Nanobody substitutions against an ACT domain-containing protein

Our target is an ACT domain-containing protein from Phycisphaerae: MFNIDTCTVYNFHLPDHPGVLLAFANRLRTADIPLKALWAQGKSKVDARIRCIPERDPQFRDFAQSAELELNEEIVVYITAIDSGGEFHKLLERIASANININEMQAVNFGGETGWMIWTDEEQIEPLIESIR

Our starting nanobody, numbered sequentially along its chain, is: DVQLVESGGGLVQPGGSLRLSCAASGDVFSIDITGWYRQAPGKQRELVATIAKDGETAYADSVKGRFTISRDNAKNTVYLQMNSLRPEDTAVYYCNAMILEGPDAGALYWGQGTLVTVSS

In silico complex, binder last:
Amino acid sequence: MFNIDTCTVYNFHLPDHPGVLLAFANRLRTADIPLKALWAQGKSKVDARIRCIPERDPQFRDFAQSAELELNEEIVVYITAIDSGGEFHKLLERIASANININEMQAVNFGGETGWMIWTDEEQIEPLIESIR
Amino acid sequence: DVQLVESGGGLVQPGGSLRLSCAASGDVFSIDITGWYRQAPGKQRELVATIAKDGETAYADSVKGRFTISRDNAKNTVYLQMNSLRPEDTAVYYCNAMILEGPDAGALYWGQGTLVTVSS
Repeated sequence: MFNIDTCTVYNFHLPDHPGVLLAFANRLRTADIPLKALWAQGKSKVDARIRCIPERDPQFRDFAQSAELELNEEIVVYITAIDSGGEFHKLLERIASANININEMQAVNFGGETGWMIWTDEEQIEPLIESIR
Repeated sequence: DVQLVESGGGLVQPGGSLRLSCAASGDVFSIDITGWYRQAPGKQRELVATIAKDGETAYADSVKGRFTISRDNAKNTVYLQMNSLRPEDTAVYYCNAMILEGPDAGALYWGQGTLVTVSS
């Protein structure tokens, strides 16, 4: 059984240099801003892309504004299930049957429950949700 | 606190050169990374070049070989030498300083920007 929701992934950029992510994390800790998830990807020798999902979106947006971080927002479909085997295949079958293009997908397992985050075109978000219901 | 003031922007023809300056004041010894960013109208700010306290530099692919970042510690000033300028380099250029260590780890400081226009 799939549980389905949407969430906002916030994107911004920091220098690609040792210690930058730690310094940023310290700033979040000092401001009492918890995150559900964080990704850091080196885009070039100078630039790193940071994506995160905060626990409390309004708090994070206020922080980013005061820190002068330029945010981009992406809406992603977030799906969870207890994956006893074959749940990923079922998920993909439903998405394919609905003729939905997956732009990006990530999967993470926590204690026997798997979460999938799916990026698709904005107009396909509602059809995607409906296909998995 | 750190204060940053950019200067050196202006109008230049394609193929020309400009040197931008970023003068730092205040707690300048705490700065670990100084960077140049640029923002064209309607676009996101993008990181162009960085210089670390140890002198290590890095560049965006779009400016590599044309731009050079350097620092004069006696003047507490970071420079961006921009050569072979192209119309797509037109933007407001911002200086940024980041602190990585100590009680102010994670702090970011921005200048107000200097406009560079490259056009015939």

Every structure and binding outcome here comes from prediction, and none has been measured.

We begin with T50I, in the binder's CDR2. This mutant's affinity for the target is estimated to be close to that of the starting design. Threonine rests against the target's V46, and so does isoleucine, so the extra hydrophobic bulk finds no new partner. The starting design remains our incumbent, the best so far.

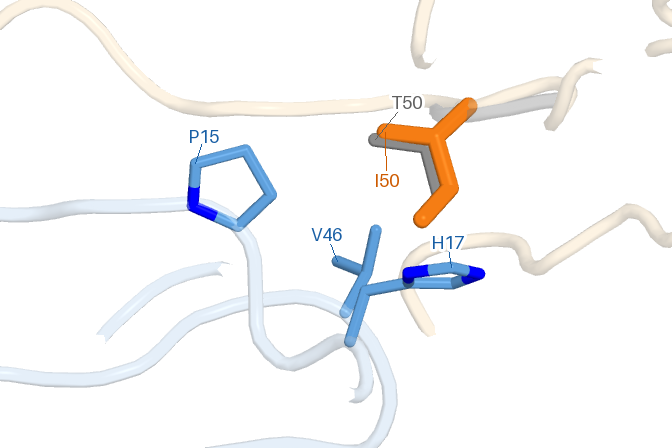
T50I near the target's P15, H17 and V46, with the old side chain gray, the new one orange and target residues blue. Throughout, dashed lines are the polar contacts of just the one model drawn; only those that persist from model to model count as bonds in the text.

Next is I33Y, in CDR1. Assuming the binder acquires it, the complex is predicted to be far less stable. Isoleucine lies against P15 and H17 of the target, whereas with tyrosine the binder cannot be placed with confidence. The ring may be too large for this spot, though we have no reliable structure to check. We keep I33.

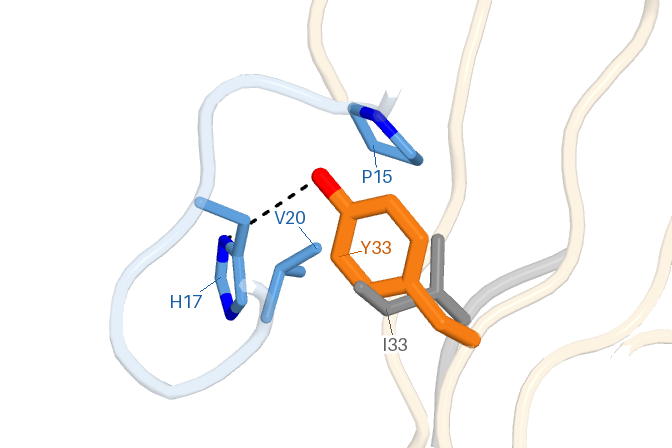
I33Y with the target's P15, H17 and V20.

For L108Q, in CDR3, we'd expect stronger binding than the incumbent's. Leucine only grazes the target's R27, A67 and L69, and glutamine similarly grazes L14, R27 and L69. Nearby, the binder's A105 gains contact with target N26. A polar side chain may suit this loosely packed position and let the loop settle, but the contacts give no clear explanation. L108Q becomes the incumbent.

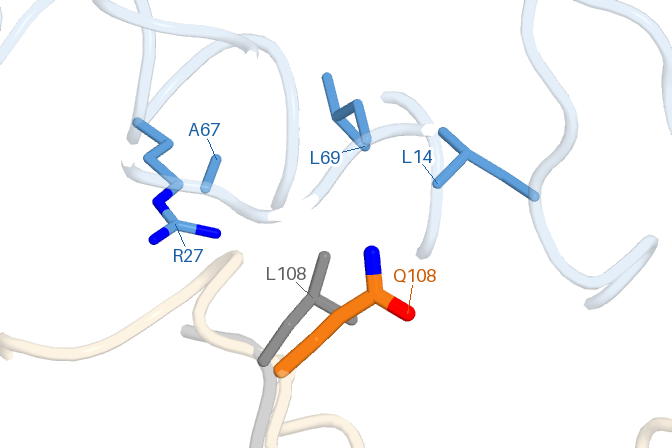
L108Q with the target's L14, R27, A67 and L69.

Now we combine I33P and A105V. This mutant's affinity is estimated to be far below the incumbent's. Beforehand, I33 touches target H17, while A105 sits against target A23 and N26 and hydrogen-bonds to N26 through its backbone. Afterward, no dependable binding arrangement emerges. Proline constrains the backbone and valine adds a branch, but we cannot tell which matters, and we keep neither.

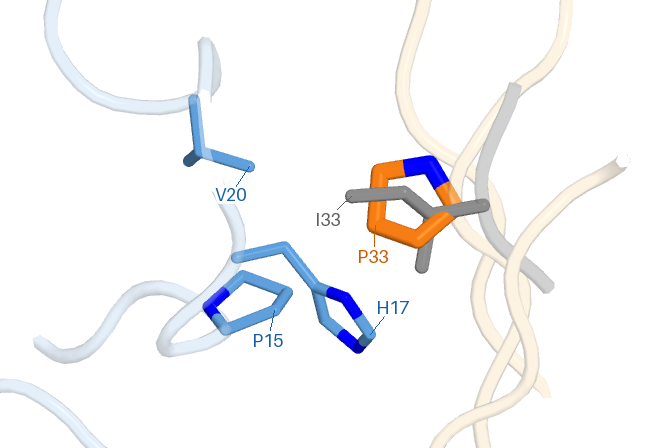
I33P, from the mutant that also carries A105V, with the target's P15, H17 and V20.

With G106F in CDR3, the complex is predicted to be more stable. Glycine offers just a backbone hydrogen bond to the target's R27. Phenylalanine instead nestles among target L14, A23, F24, R27, F63, A67 and L69, a largely hydrophobic pocket. The binder's Q108 also gains a hydrogen bond to the backbone of target A67, and its W110 gains one to target E68.

There are costs: the binder's Q44 loses its packing against target E70, R45 loses its backbone hydrogen bond to that residue, and A105 loses its own to target N26. Filling the pocket presumably outweighs them. The incumbent now carries G106F and L108Q.

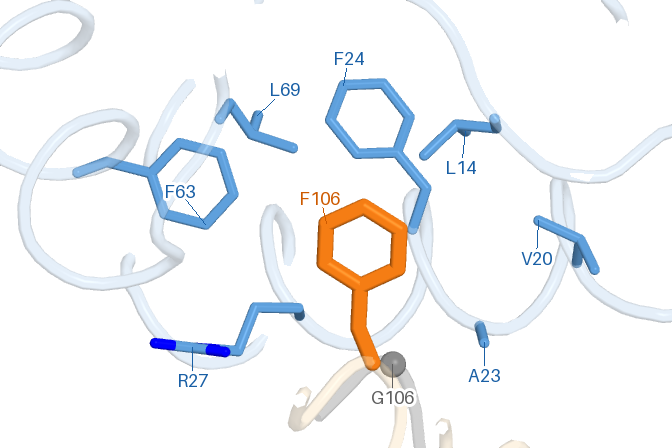
G106F with the target's L14, V20, A23, F24, R27, F63 and L69.

For I33V together with F106S, we'd expect much weaker binding than the incumbent's. Valine shortens the side chain that touches target H17, serine removes the ring from the pocket, and the prediction no longer settles on a trustworthy complex. This mutant alone cannot divide the blame, and we drop both substitutions.

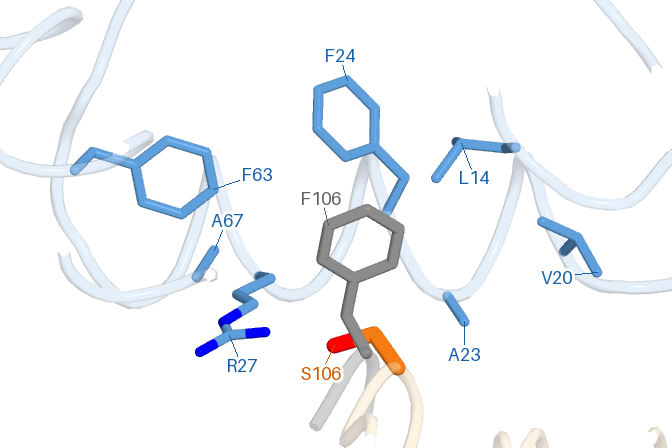
F106S, from the mutant that also carries I33V, with the target's L14, V20, A23, F24, R27, F63 and A67.

What about F106S by itself? Its affinity is estimated to be far lower than the incumbent's. Serine touches the target's R27 and makes a backbone hydrogen bond to it, but the rest of the pocket goes unfilled, and the binder's Q108 loses its bond to target A67. A small polar group appears to be a poor replacement for buried hydrophobic surface. This could account for the preceding result without any contribution from I33V. We keep F106.

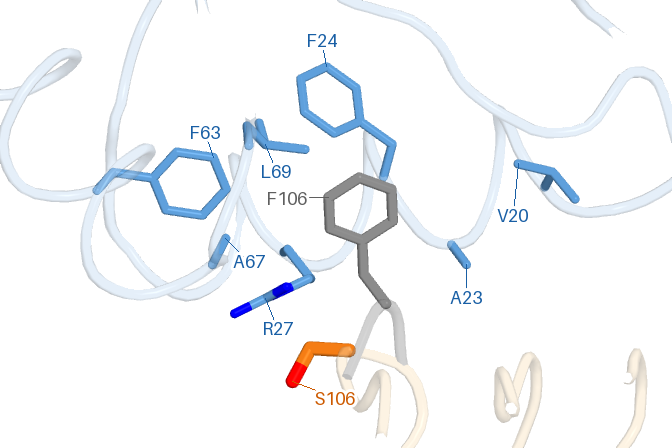
F106S with the target's V20, A23, F24, R27, F63, A67 and L69.

Assuming the binder acquires Y59W, in CDR2, the complex is predicted to be about as stable as before. Both tyrosine and tryptophan merely brush the target's K45 and V46, so the larger ring seems to have little to work with. The incumbent stands.

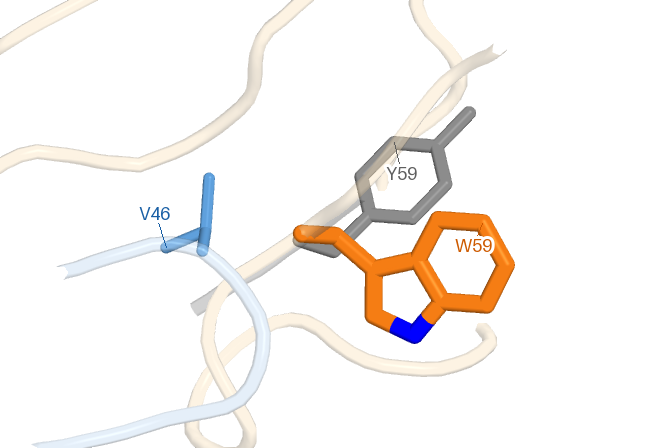
Y59W with the target's V46.

For T50S, we'd expect binding on par with the incumbent's. Removing threonine's methyl group reduces the contact with target V46 to a light touch. Since isoleucine also made little difference, this contact probably contributes only modestly. We stay with T50.

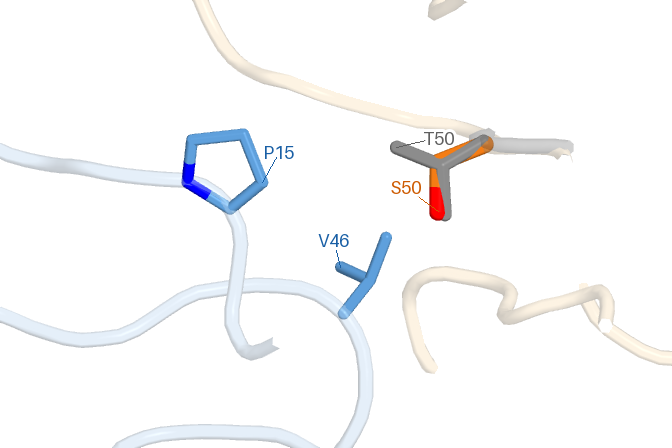
T50S with the target's P15 and V46.

Back in CDR3, we pair A105P with F106M. This mutant's affinity is estimated to be higher than the incumbent's. Alanine touched the target's A23, while proline lies against N26 and R27 and hydrogen-bonds to R27 through its backbone. Methionine keeps phenylalanine's contacts with target L14, A23, F24 and R27, but gives up F63, A67 and L69. The binder's D104 also forms a salt bridge with R27.

Proline may hold the loop in a shape that engages this arginine while flexible methionine still occupies the pocket, though neither substitution can be credited separately. Both join L108Q in the incumbent.

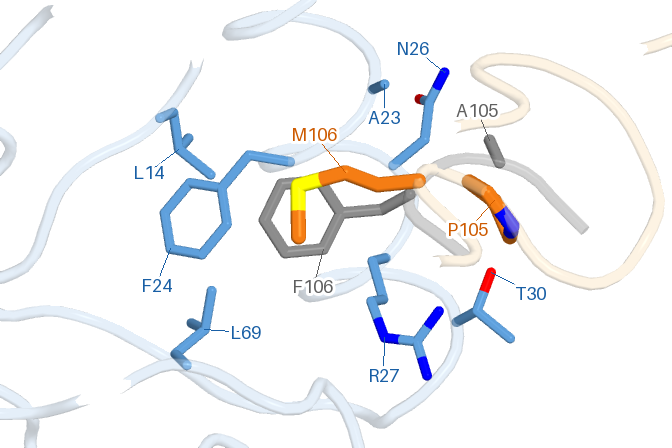
A105P and F106M with the target's L14, A23, F24, N26, R27, T30 and L69.

With L100K, also in CDR3, the complex is predicted to be far less stable. Leucine covers the target's G19, V20 and A23, a small nonpolar patch at the start of a helix. Lysine makes no lasting contact, and the binder docks differently. Burying a charge against that patch would probably be costly. We keep L100.

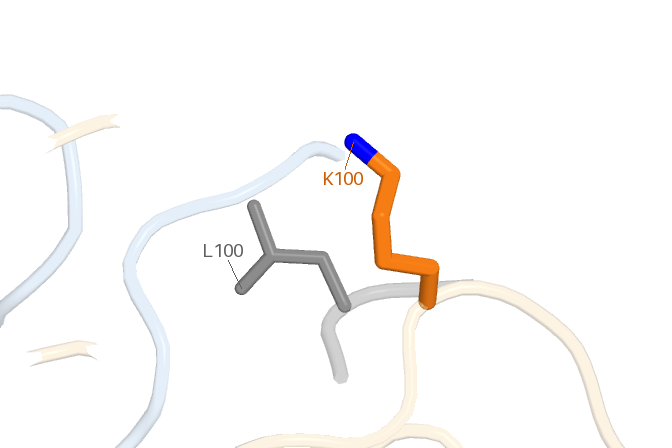
L100K, with the old binder laid onto the new pose and no target residue close enough to draw.

For M98I, in the same loop, we'd expect weaker binding than the incumbent's. Methionine and isoleucine both lean on the target's P15, so the contacts don't explain the loss. Perhaps branching close to the backbone fits less well than a flexible chain. M98 stays.

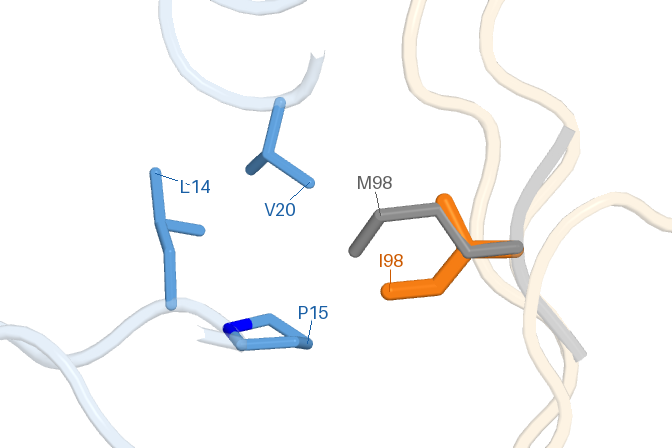
M98I with the target's L14, P15 and V20.

Now take I99G with Q108F, both in CDR3. This mutant's affinity is estimated to be far below the incumbent's. Position 99 has no persistent target contact as either residue. At 108, phenylalanine trades glutamine's hydrogen bond to the backbone of target A67 for packing against target L14 and L69. The binder's P105 gains contact with target A23, and its M106 gains contact with L69 and a backbone bond to R27. However, the D104 salt bridge and the P105 backbone bond to R27 both disappear.

Glycine may loosen the loop, or the ring may displace it, and we cannot separate the two. Neither is kept.

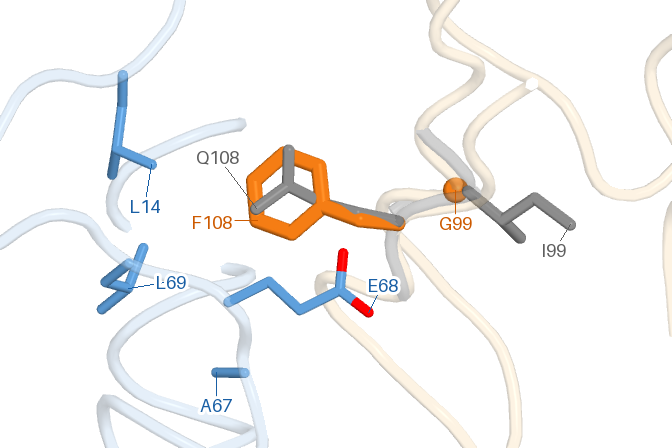
I99G and Q108F with the target's L14, A67, E68 and L69.

Assuming the binder acquires E101G, in CDR3, the complex is predicted to be roughly as stable as before. Neither glutamate nor glycine engages the target consistently, so this side chain seems dispensable. The incumbent is unchanged.

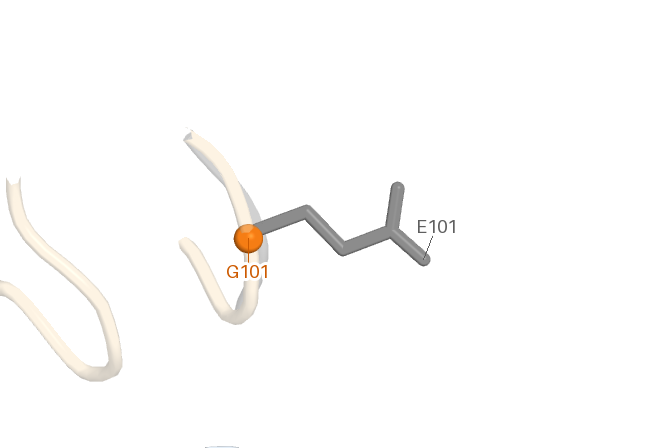
E101G, with no target residue close enough to draw.

For I33L with A107V, we'd expect weaker binding than the incumbent's. Leucine keeps isoleucine's contact with target H17 and adds P15, while at 107 valine, like alanine, only skims target R27. Again the binder's P105 gains contact with target A23 and its M106 gains a backbone bond to R27, while D104 and P105 lose their bonds to that arginine. That exchange may be the cost, though we cannot assign it to either substitution. We keep neither.

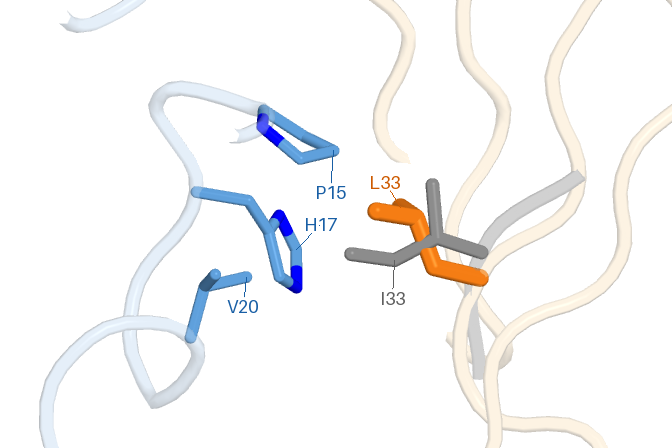
I33L, from the mutant that also carries A107V, with the target's P15, H17 and V20.

The best design overall thus differs from the start by A105P, G106M and L108Q, all in CDR3. It is predicted to bind far better than the starting nanobody, with moderate confidence in the modelled interface. Its sequence is: DVQLVESGGGLVQPGGSLRLSCAASGDVFSIDITGWYRQAPGKQRELVATIAKDGETAYADSVKGRFTISRDNAKNTVYLQMNSLRPEDTAVYYCNAMILEGPDPMAQYWGQGTLVTVSS

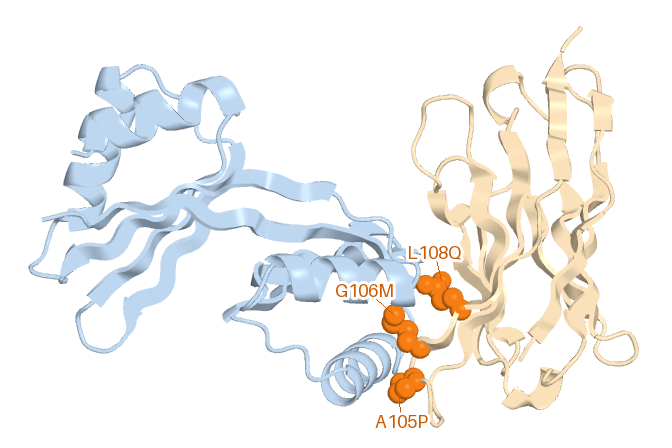
The whole final complex, with the target pale blue, the binder pale orange and the side chains that differ from the start as orange spheres.

So what does this target want? The predictions favor a large hydrophobic side chain at binder position 106, phenylalanine or methionine alongside P105, reaching the target's L14, A23 and F24. They favor leucine at 100 over the target's G19, V20 and A23, and methionine at 98 against its P15. Around that core, they favor polar partners: acidic D104 and the P105 backbone for the target's R27, and glutamine at 108 for the backbone of its A67.

Outside CDR3, the model has the binder's I33 on target H17, its L47, T50 and A58 around target V46, and its Q44 and W110 hydrogen-bonded to target N72 and E68. Positions 50, 59 and 101 tolerate the substitutions tried. The predictions argue against serine at 106, lysine at 100, isoleucine at 98 and tyrosine at 33, and, more tentatively, against changes that cost the salt bridge to the target's R27.